# Side-chain swaps in a nanobody against a bacterial predicted peroxiredoxin

The target is a predicted peroxiredoxin from bacteria.

Target sequence: MARILVHITTAPSDTTKAALAFLVAKTIMAEGHQLALFVAGDGVHLLTDKVAQATEGLGTGKLSEHLAAIDAGDAELYFSGLSAKARNIATEDIVLRKAQPAMPAKLVQLTVECDRVLCY

Starting nanobody, numbered sequentially rather than by an antibody scheme: QVQLQESGGGLVQAGGSLRLSCAASGNISNIRSMGWYRQAPGKERELVASILSRGRTYYADSVKGRFTISRDNAKNTVYLQMNSLKPEDTAVYYCAALKLIYEGGNEPYGKLIEYWGQGTQVTVSS

Predicted starting complex, target first:
């Protein structure tokens, strides 16, 4: 068992990479590891209902299904409050129930504390 | 502080229906989601259904098509309609609310606080 940080900034236009990032996050949980997820930059759009429903990667599945599986578990879920505010994304628009808006200091803390870091 | 009051549990035969209610009171502003968890004897608590403030719903695979979550905003109450009940649905059902607390008003960060009801027993006899 490890604590693994997945940091996602992939823009919605890169649908295969965007779905892959969350498929990997889901797989971390399925393998019995502790997931910490931090979504920032243009990646915050991926957490909105319309974008999540529209995003399917070639060979990497449906983003909406990956998000639902992640949100049902006990992962630590964050998104950049600054990135969301800059894009006029309200917290009510975020489909992950347990996702907390966070500042860059939280990302730094997770990076120091986690055993491994994956960036997308 | 949020208080949650569950009602509607009980004993029912397999194939029957129950409707659970959860009324929220107190400081109910900024509730992000409300939902239902259940815990059977010897098992871990699991999420059954939830509804976000904007109306998006989630259901566990084991209850899809049988359970429906709904919300009455005027009463600050969520309901769980449980149809086609099975003995494996036997559990204590807990209402939960997730509230987001912003530090400094409109600050771009905050913390989630979970509030729980006391639980209501649902027993499905075969």
């Amino acid at each position: 068992m490890a604590r693994i940080l997945v940091h996602i900034t992939t823009a919605p236009s890169d649908t295969t990479k965007a779905a892959l990032a969350f498929l990997v996050a889901k797989t971390i949980m399925a393998e019995g590891h502790q997931l910490a997820l931090f979504v920032a930059g243009d990646g915050v759009h991926l957490l909105t209902d319309k974008v999540a429903q529209a995003t399917e990667g070639l060979g990497t599945g449906k983003l909406s299904e990956h998000l639902a599986a992640i949100d049902a578990g006990d992962a630590e879920l964050y998104f950049s409050g600054l990135s969301a505010k800059a894009r006029n994304i309200a917290t009510e628009d975020i489909v992950l129930r347990k996702a907390q808006p966070a500042m860059p200091a939280k990302l730094v803390q997770l990076t120091v504390e986690c055993d491994r870091v994956l960036c997308y | 502080q949020v208080q949650l009051q569950e009602s509607g549990g009980g004993l029912v035969q397999a194939g029957g229906s129950l409707r659970l209610s959860c009324a929220a009171s107190g400081n109910i502003s900024n509730i992000r989601s409300m939902g239902w968890y259940r815990q059977a004897p010897g098992k871990e608590r699991e999420l059954v259904a939830s509804i976000l403030s904007r109306g998006r719903t989630y259901y566990a695979d084991s209850v899809k098509g049988r359970f429906t979550i709904s919300r009455d905003n005027a009463k600050n109450t969520v309901y769980l309609q449980m149809n086609s009940l099975k003995p494996e649905d036997t559990a204590v059902y807990y209402c939960a609310a997730l509230k987001l607390i912003y530090e400094g008003g409109n600050e771009p960060y905050g913390k989630l606080i979970e509030y729980w009801g006391q639980g209501t027993q649902v027993t499905v006899s075969s």

All structures and binding effects described here come from computation, not experiment.

## 1. R32K and S50R

Swapping in R32K and S50R makes predicted affinity fall sharply. In the starting design, our first template, CDR1's Arg32 hydrogen-bonds to the target backbone at Ile94 and Leu96, while CDR2's Ser50 grazes target Arg97. Lysine may not reproduce those bonds, and a new arginine could repel Arg97. The candidate has no reliable modelled pose, so both explanations are tentative.

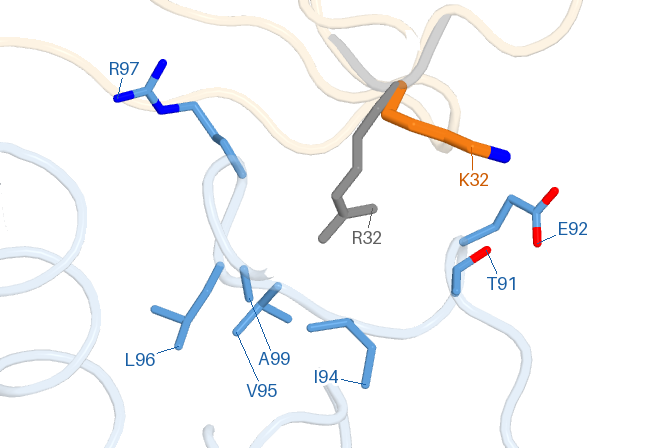
R32K overlaid on the template's pose near target Ile94, Leu96 and Arg97, with the old side chain gray, the new one orange and target residues blue. Only one of the repeated predictions is pictured each time, with dashes for its possible hydrogen bonds; a bond that most other predictions lack is treated as absent in the text.

## 2. L100K and Y109W

With L100K and Y109W in CDR3, predicted affinity falls steeply. The template's Leu100 rests against target Thr91 and Pro101, and its Tyr109 against target Ala102 and Met103. No convincing complex emerges after the swaps. Burying lysine's charge or fitting tryptophan's larger ring could be responsible.

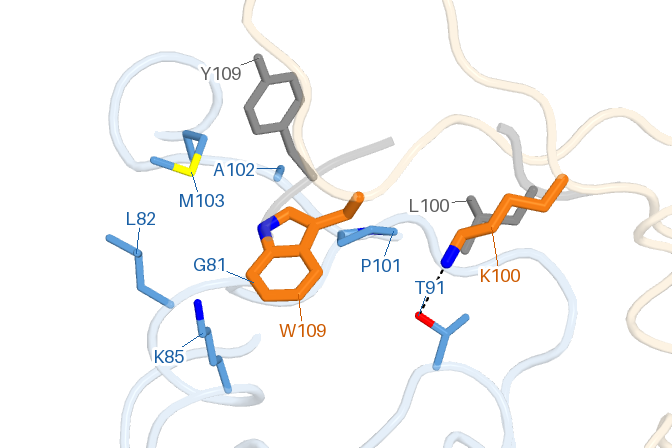
L100K and Y109W with target Thr91, Pro101, Ala102 and Met103.

## 3. R54Y

R54Y alone brings a large fall in predicted affinity. Arg54 in CDR2 lies against target Glu92 and forms a salt bridge with target Asp93. The candidate's pose is uncertain, but a neutral ring probably suits this acidic pair less well than a flexible, positive side chain.

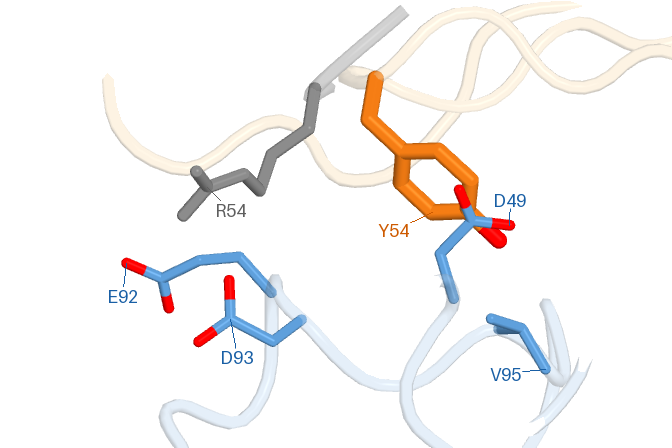
R54Y beside target Glu92 and Asp93.

## 4. R32W and Y109N

The candidate carrying R32W and Y109N falls far below the template in predicted affinity, and it cannot be placed reliably. Tryptophan lacks the multiple donors that binder Arg32 offers the target backbone. Asparagine has less surface than binder Tyr109 for covering target Ala102 and Met103. Either loss could matter.

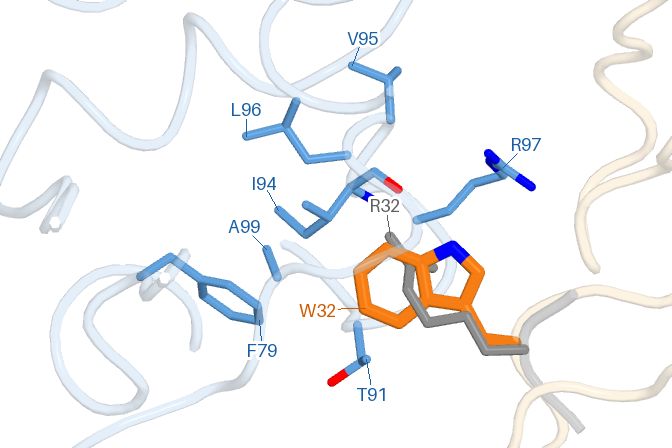
R32W near target Ile94, Leu96 and Arg97.

## 5. S50G

After S50G, predicted affinity falls. Binder Ser50 only brushes target Arg97, and the candidate has no dependable pose, so contacts do not explain the result. Glycine may loosen the strand leading into CDR2.

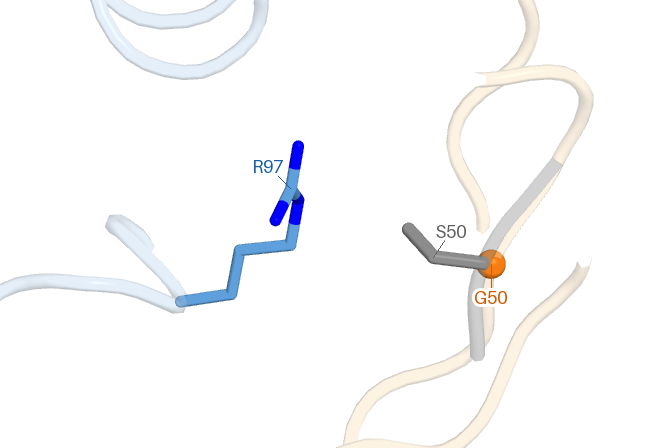
S50G next to target Arg97.

## 6. L112M

L112M leaves predicted affinity essentially unchanged. Leu112 in CDR3 touches target Lys98 and Gln100, and its backbone hydrogen-bonds to Gln100. Methionine keeps both Gln100 interactions but loses Lys98, while binder Arg32 picks up contact with target Thr91. A similarly hydrophobic side chain seems sufficient here. The template keeps leucine and is still the starting design.

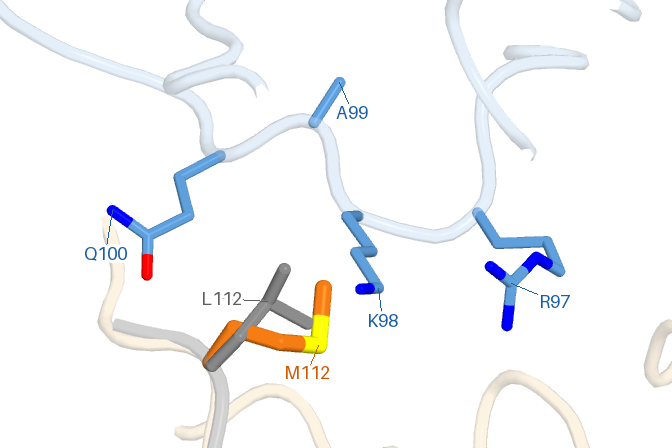
L112M alongside target Lys98 and Gln100.

## 7. P108L

With P108L in CDR3, predicted affinity rises. Proline sits against target Gly81, Leu82 and Met103. Leucine keeps these contacts, reaches target Lys85 and adds a main-chain hydrogen bond with the backbone of target Ala102. Elsewhere, binder Tyr58 meets target Ala68, and binder Tyr102 meets target Pro101.

Leucine has a longer reach, a freer backbone and the amide hydrogen that proline lacks, which plausibly helps the loop settle against the target. This candidate becomes the template.

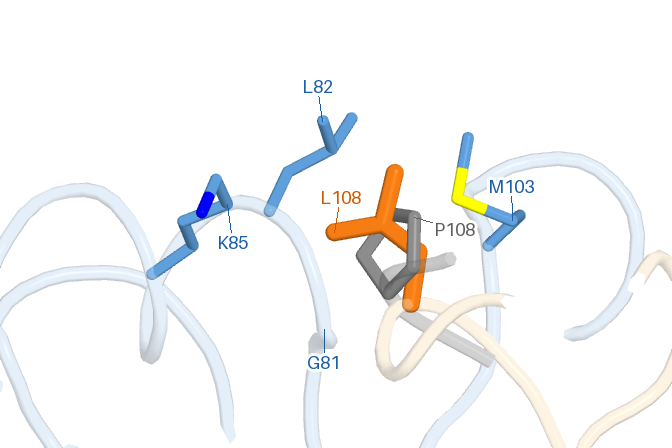
P108L among target Gly81, Leu82, Lys85 and Met103.

## 8. R56Y and Y109R

Pairing R56Y with Y109R produces a rise in predicted affinity. In CDR2, Tyr56 gives up arginine's salt bridge to target Asp49 but still lies against Asp49 and Val95. In CDR3, Arg109 retains contact with target Met103 and loses Ala102. Binder Tyr58 now also reaches target Ala72.

Those local losses do not explain the gain, although CDR2 may be seated better. Neither swap can be credited alone, and both pass into the template alongside Leu108.

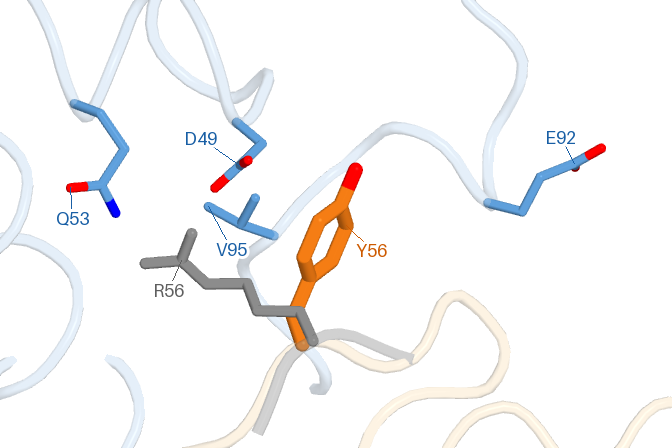
R56Y near target Asp49 and Val95.

## 9. S50R and L52M

Combining S50R and L52M in CDR2 causes predicted affinity to fall heavily. The template's Leu52 covers target Val95 and Arg97, with binder Ser50 at the edge of that arginine. No trustworthy pose is found. Both candidates containing S50R fare badly, which suggests crowding or repulsion near Arg97, but each carries a second swap.

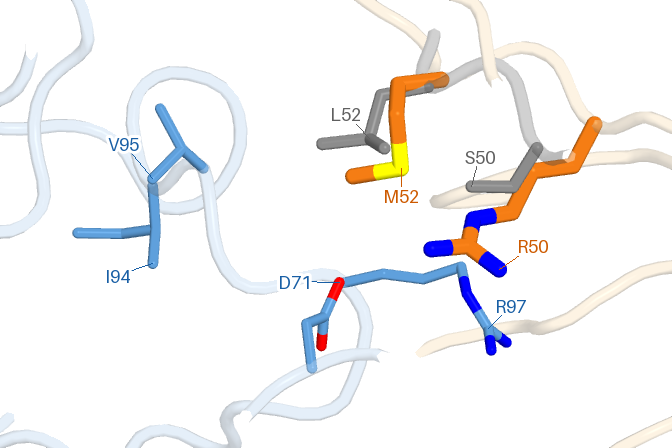
S50R and L52M around target Val95 and Arg97.

## 10. L52P

For L52P, predicted affinity holds about level. Proline keeps contact with target Arg97 but loses Val95. Binder Arg32 and Tyr37 lose their hydrogen bonds to Arg97, and binder Leu47 leaves target Ala72.

Meanwhile, binder Arg54 gains a hydrogen bond to the backbone of target Glu92 and closer contact with target Asp93 and Val95. These changes may offset one another. Leu52 stays in the template.

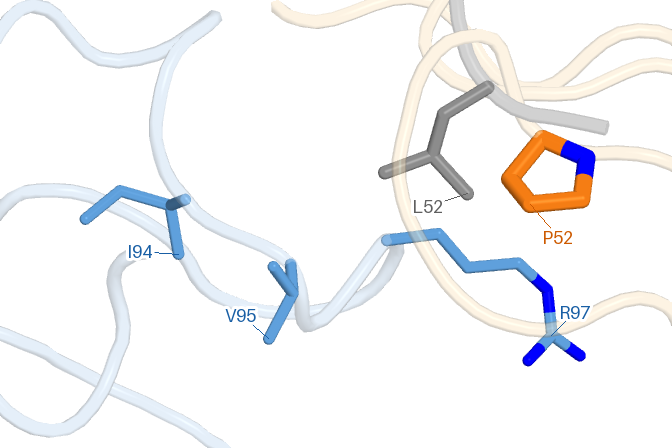
L52P beside target Ile94, Val95 and Arg97.

## 11. R32D

On its own, R32D leads to a steep fall in predicted affinity. In the current template, Arg32 hydrogen-bonds to the target backbone at Thr91, Ile94, Leu96 and Arg97. Aspartate is short, negative and unable to donate to backbone carbonyls. Its placement is unresolved, but the results with lysine, tryptophan and aspartate all fit a need for arginine's guanidinium group.

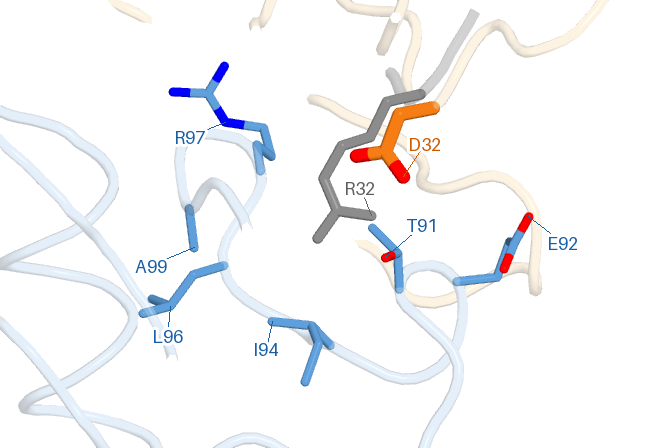
R32D with target Thr91, Ile94, Leu96 and Arg97.

## 12. L108P and R109Y

L108P and R109Y restore the starting CDR3, and predicted affinity falls sharply. Binder Pro108 loses target Lys85, Met103 and the backbone bond with Ala102, although binder Tyr109 regains contact with Ala102. Binder Tyr102 also leaves target Pro101, and binder Arg32 loses its bond to target Arg97. Candidate 7 makes proline a likely contributor, but the share due to position 109 is unknown.

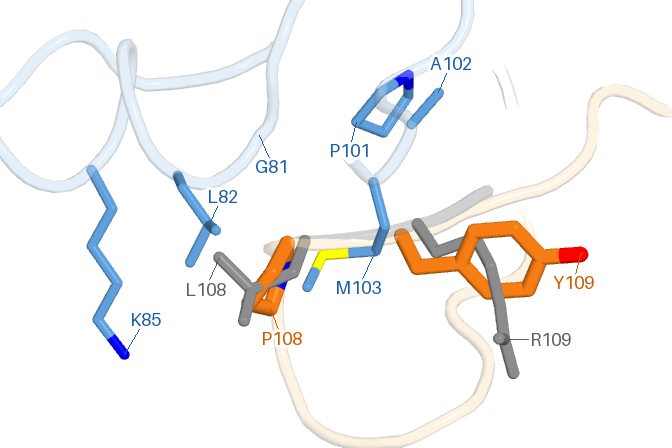
L108P and R109Y near target Leu82, Lys85, Ala102 and Met103.

## 13. S50T and Y58P

When S50T joins Y58P in CDR2, predicted affinity falls. Threonine makes fuller contact with target Arg97 than serine does. Proline, however, has no stable contact where tyrosine covers the target's helical Ala68 and Ala72, and binder Leu47 also loses Ala72. Uncovering this nonpolar patch or distorting the binder's backbone could explain the fall, though threonine may contribute.

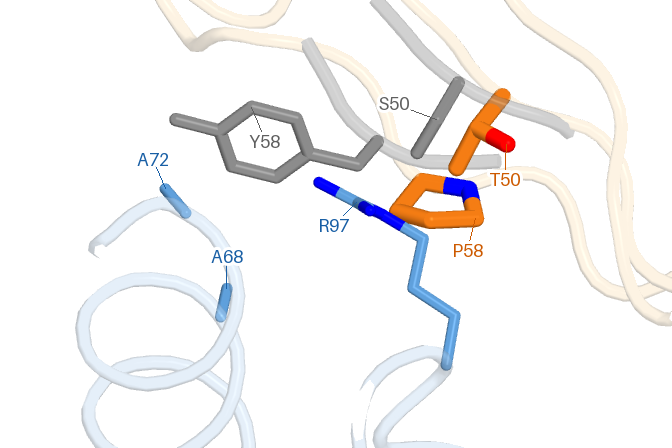
S50T and Y58P with target Ala68, Ala72 and Arg97.

## 14. S33V and Y56F

Together, S33V and Y56F give a large fall in predicted affinity. Valine in CDR1 still touches target Arg97, and phenylalanine still touches target Asp49 and Val95, so local contacts offer little explanation. Binder Leu47 and Tyr58 both lose target Ala72, however. Valine's branching or the removal of either hydroxyl may shift how the nanobody sits.

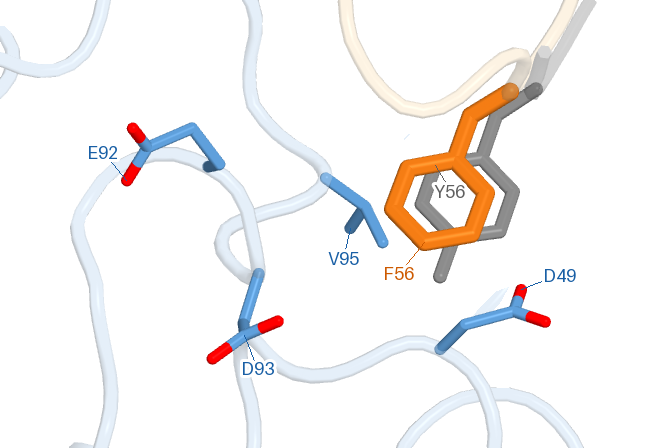
Y56F beside target Asp49 and Val95.

## 15. L52F and R54Q

With L52F and R54Q, predicted affinity falls. Phenylalanine keeps leucine's contacts with target Val95 and Arg97 and adds Leu96. Glutamine stays against target Glu92 but cannot form the salt bridge to Asp93. As in candidate 3, losing the positive charge is a plausible cause, though the larger ring may carry its own cost.

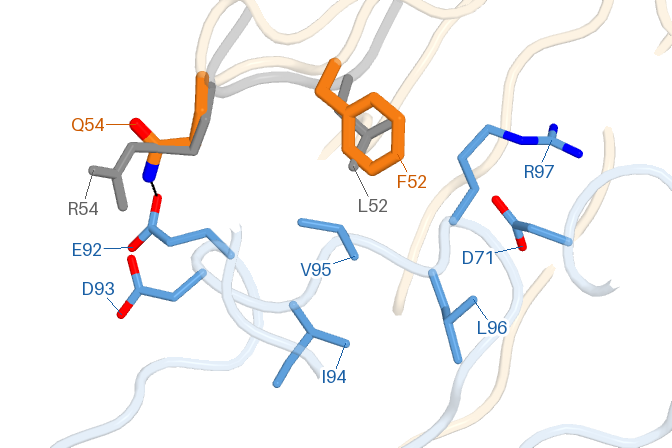
L52F and R54Q near target Glu92, Asp93, Val95, Leu96 and Arg97.

## The resulting design and what the target wants

Candidate 8 is the best overall, carrying R56Y, P108L and Y109R. Its predicted affinity is far above that of the start, and its interface is modelled with moderate confidence.

Final sequence: QVQLQESGGGLVQAGGSLRLSCAASGNISNIRSMGWYRQAPGKERELVASILSRGYTYYADSVKGRFTISRDNAKNTVYLQMNSLKPEDTAVYYCAALKLIYEGGNELRGKLIEYWGQGTQVTVSS

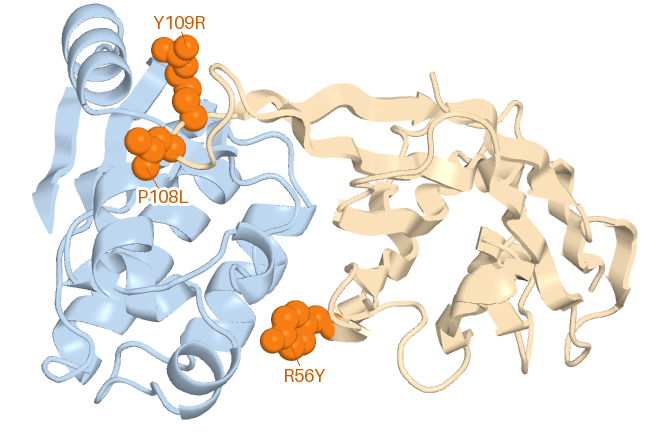
The final complex, with the target pale blue, the binder pale orange and side chains that differ from the start shown as orange spheres.

The predictions favor arginine at binder position 32, donating hydrogen bonds to the target backbone between Thr91 and Arg97, and at position 54, pairing with target Asp93. In CDR3 they favor leucine over proline at 108, against the target helix bearing Leu82 and Lys85. Binder Tyr56 and Arg109 are favored as a pair, so not every salt bridge needs preserving.

Around target Arg97, the preferred model keeps the binder's small Ser33 and Ser50, hydrogen-bonding Tyr37 and nonpolar Leu47 and Leu98. Binder Tyr58 covers target Ala68 and Ala72, and binder Leu100 covers target Thr91 and Pro101, though both are tested only in paired swaps. Binder position 52 tolerates proline and 112 tolerates methionine, without predicted gain.

The predictions argue against an acid at 32, a neutral residue at 54 and glycine at 50. With less certainty, they also disfavor arginine at 50, proline at 58 and lysine at 100.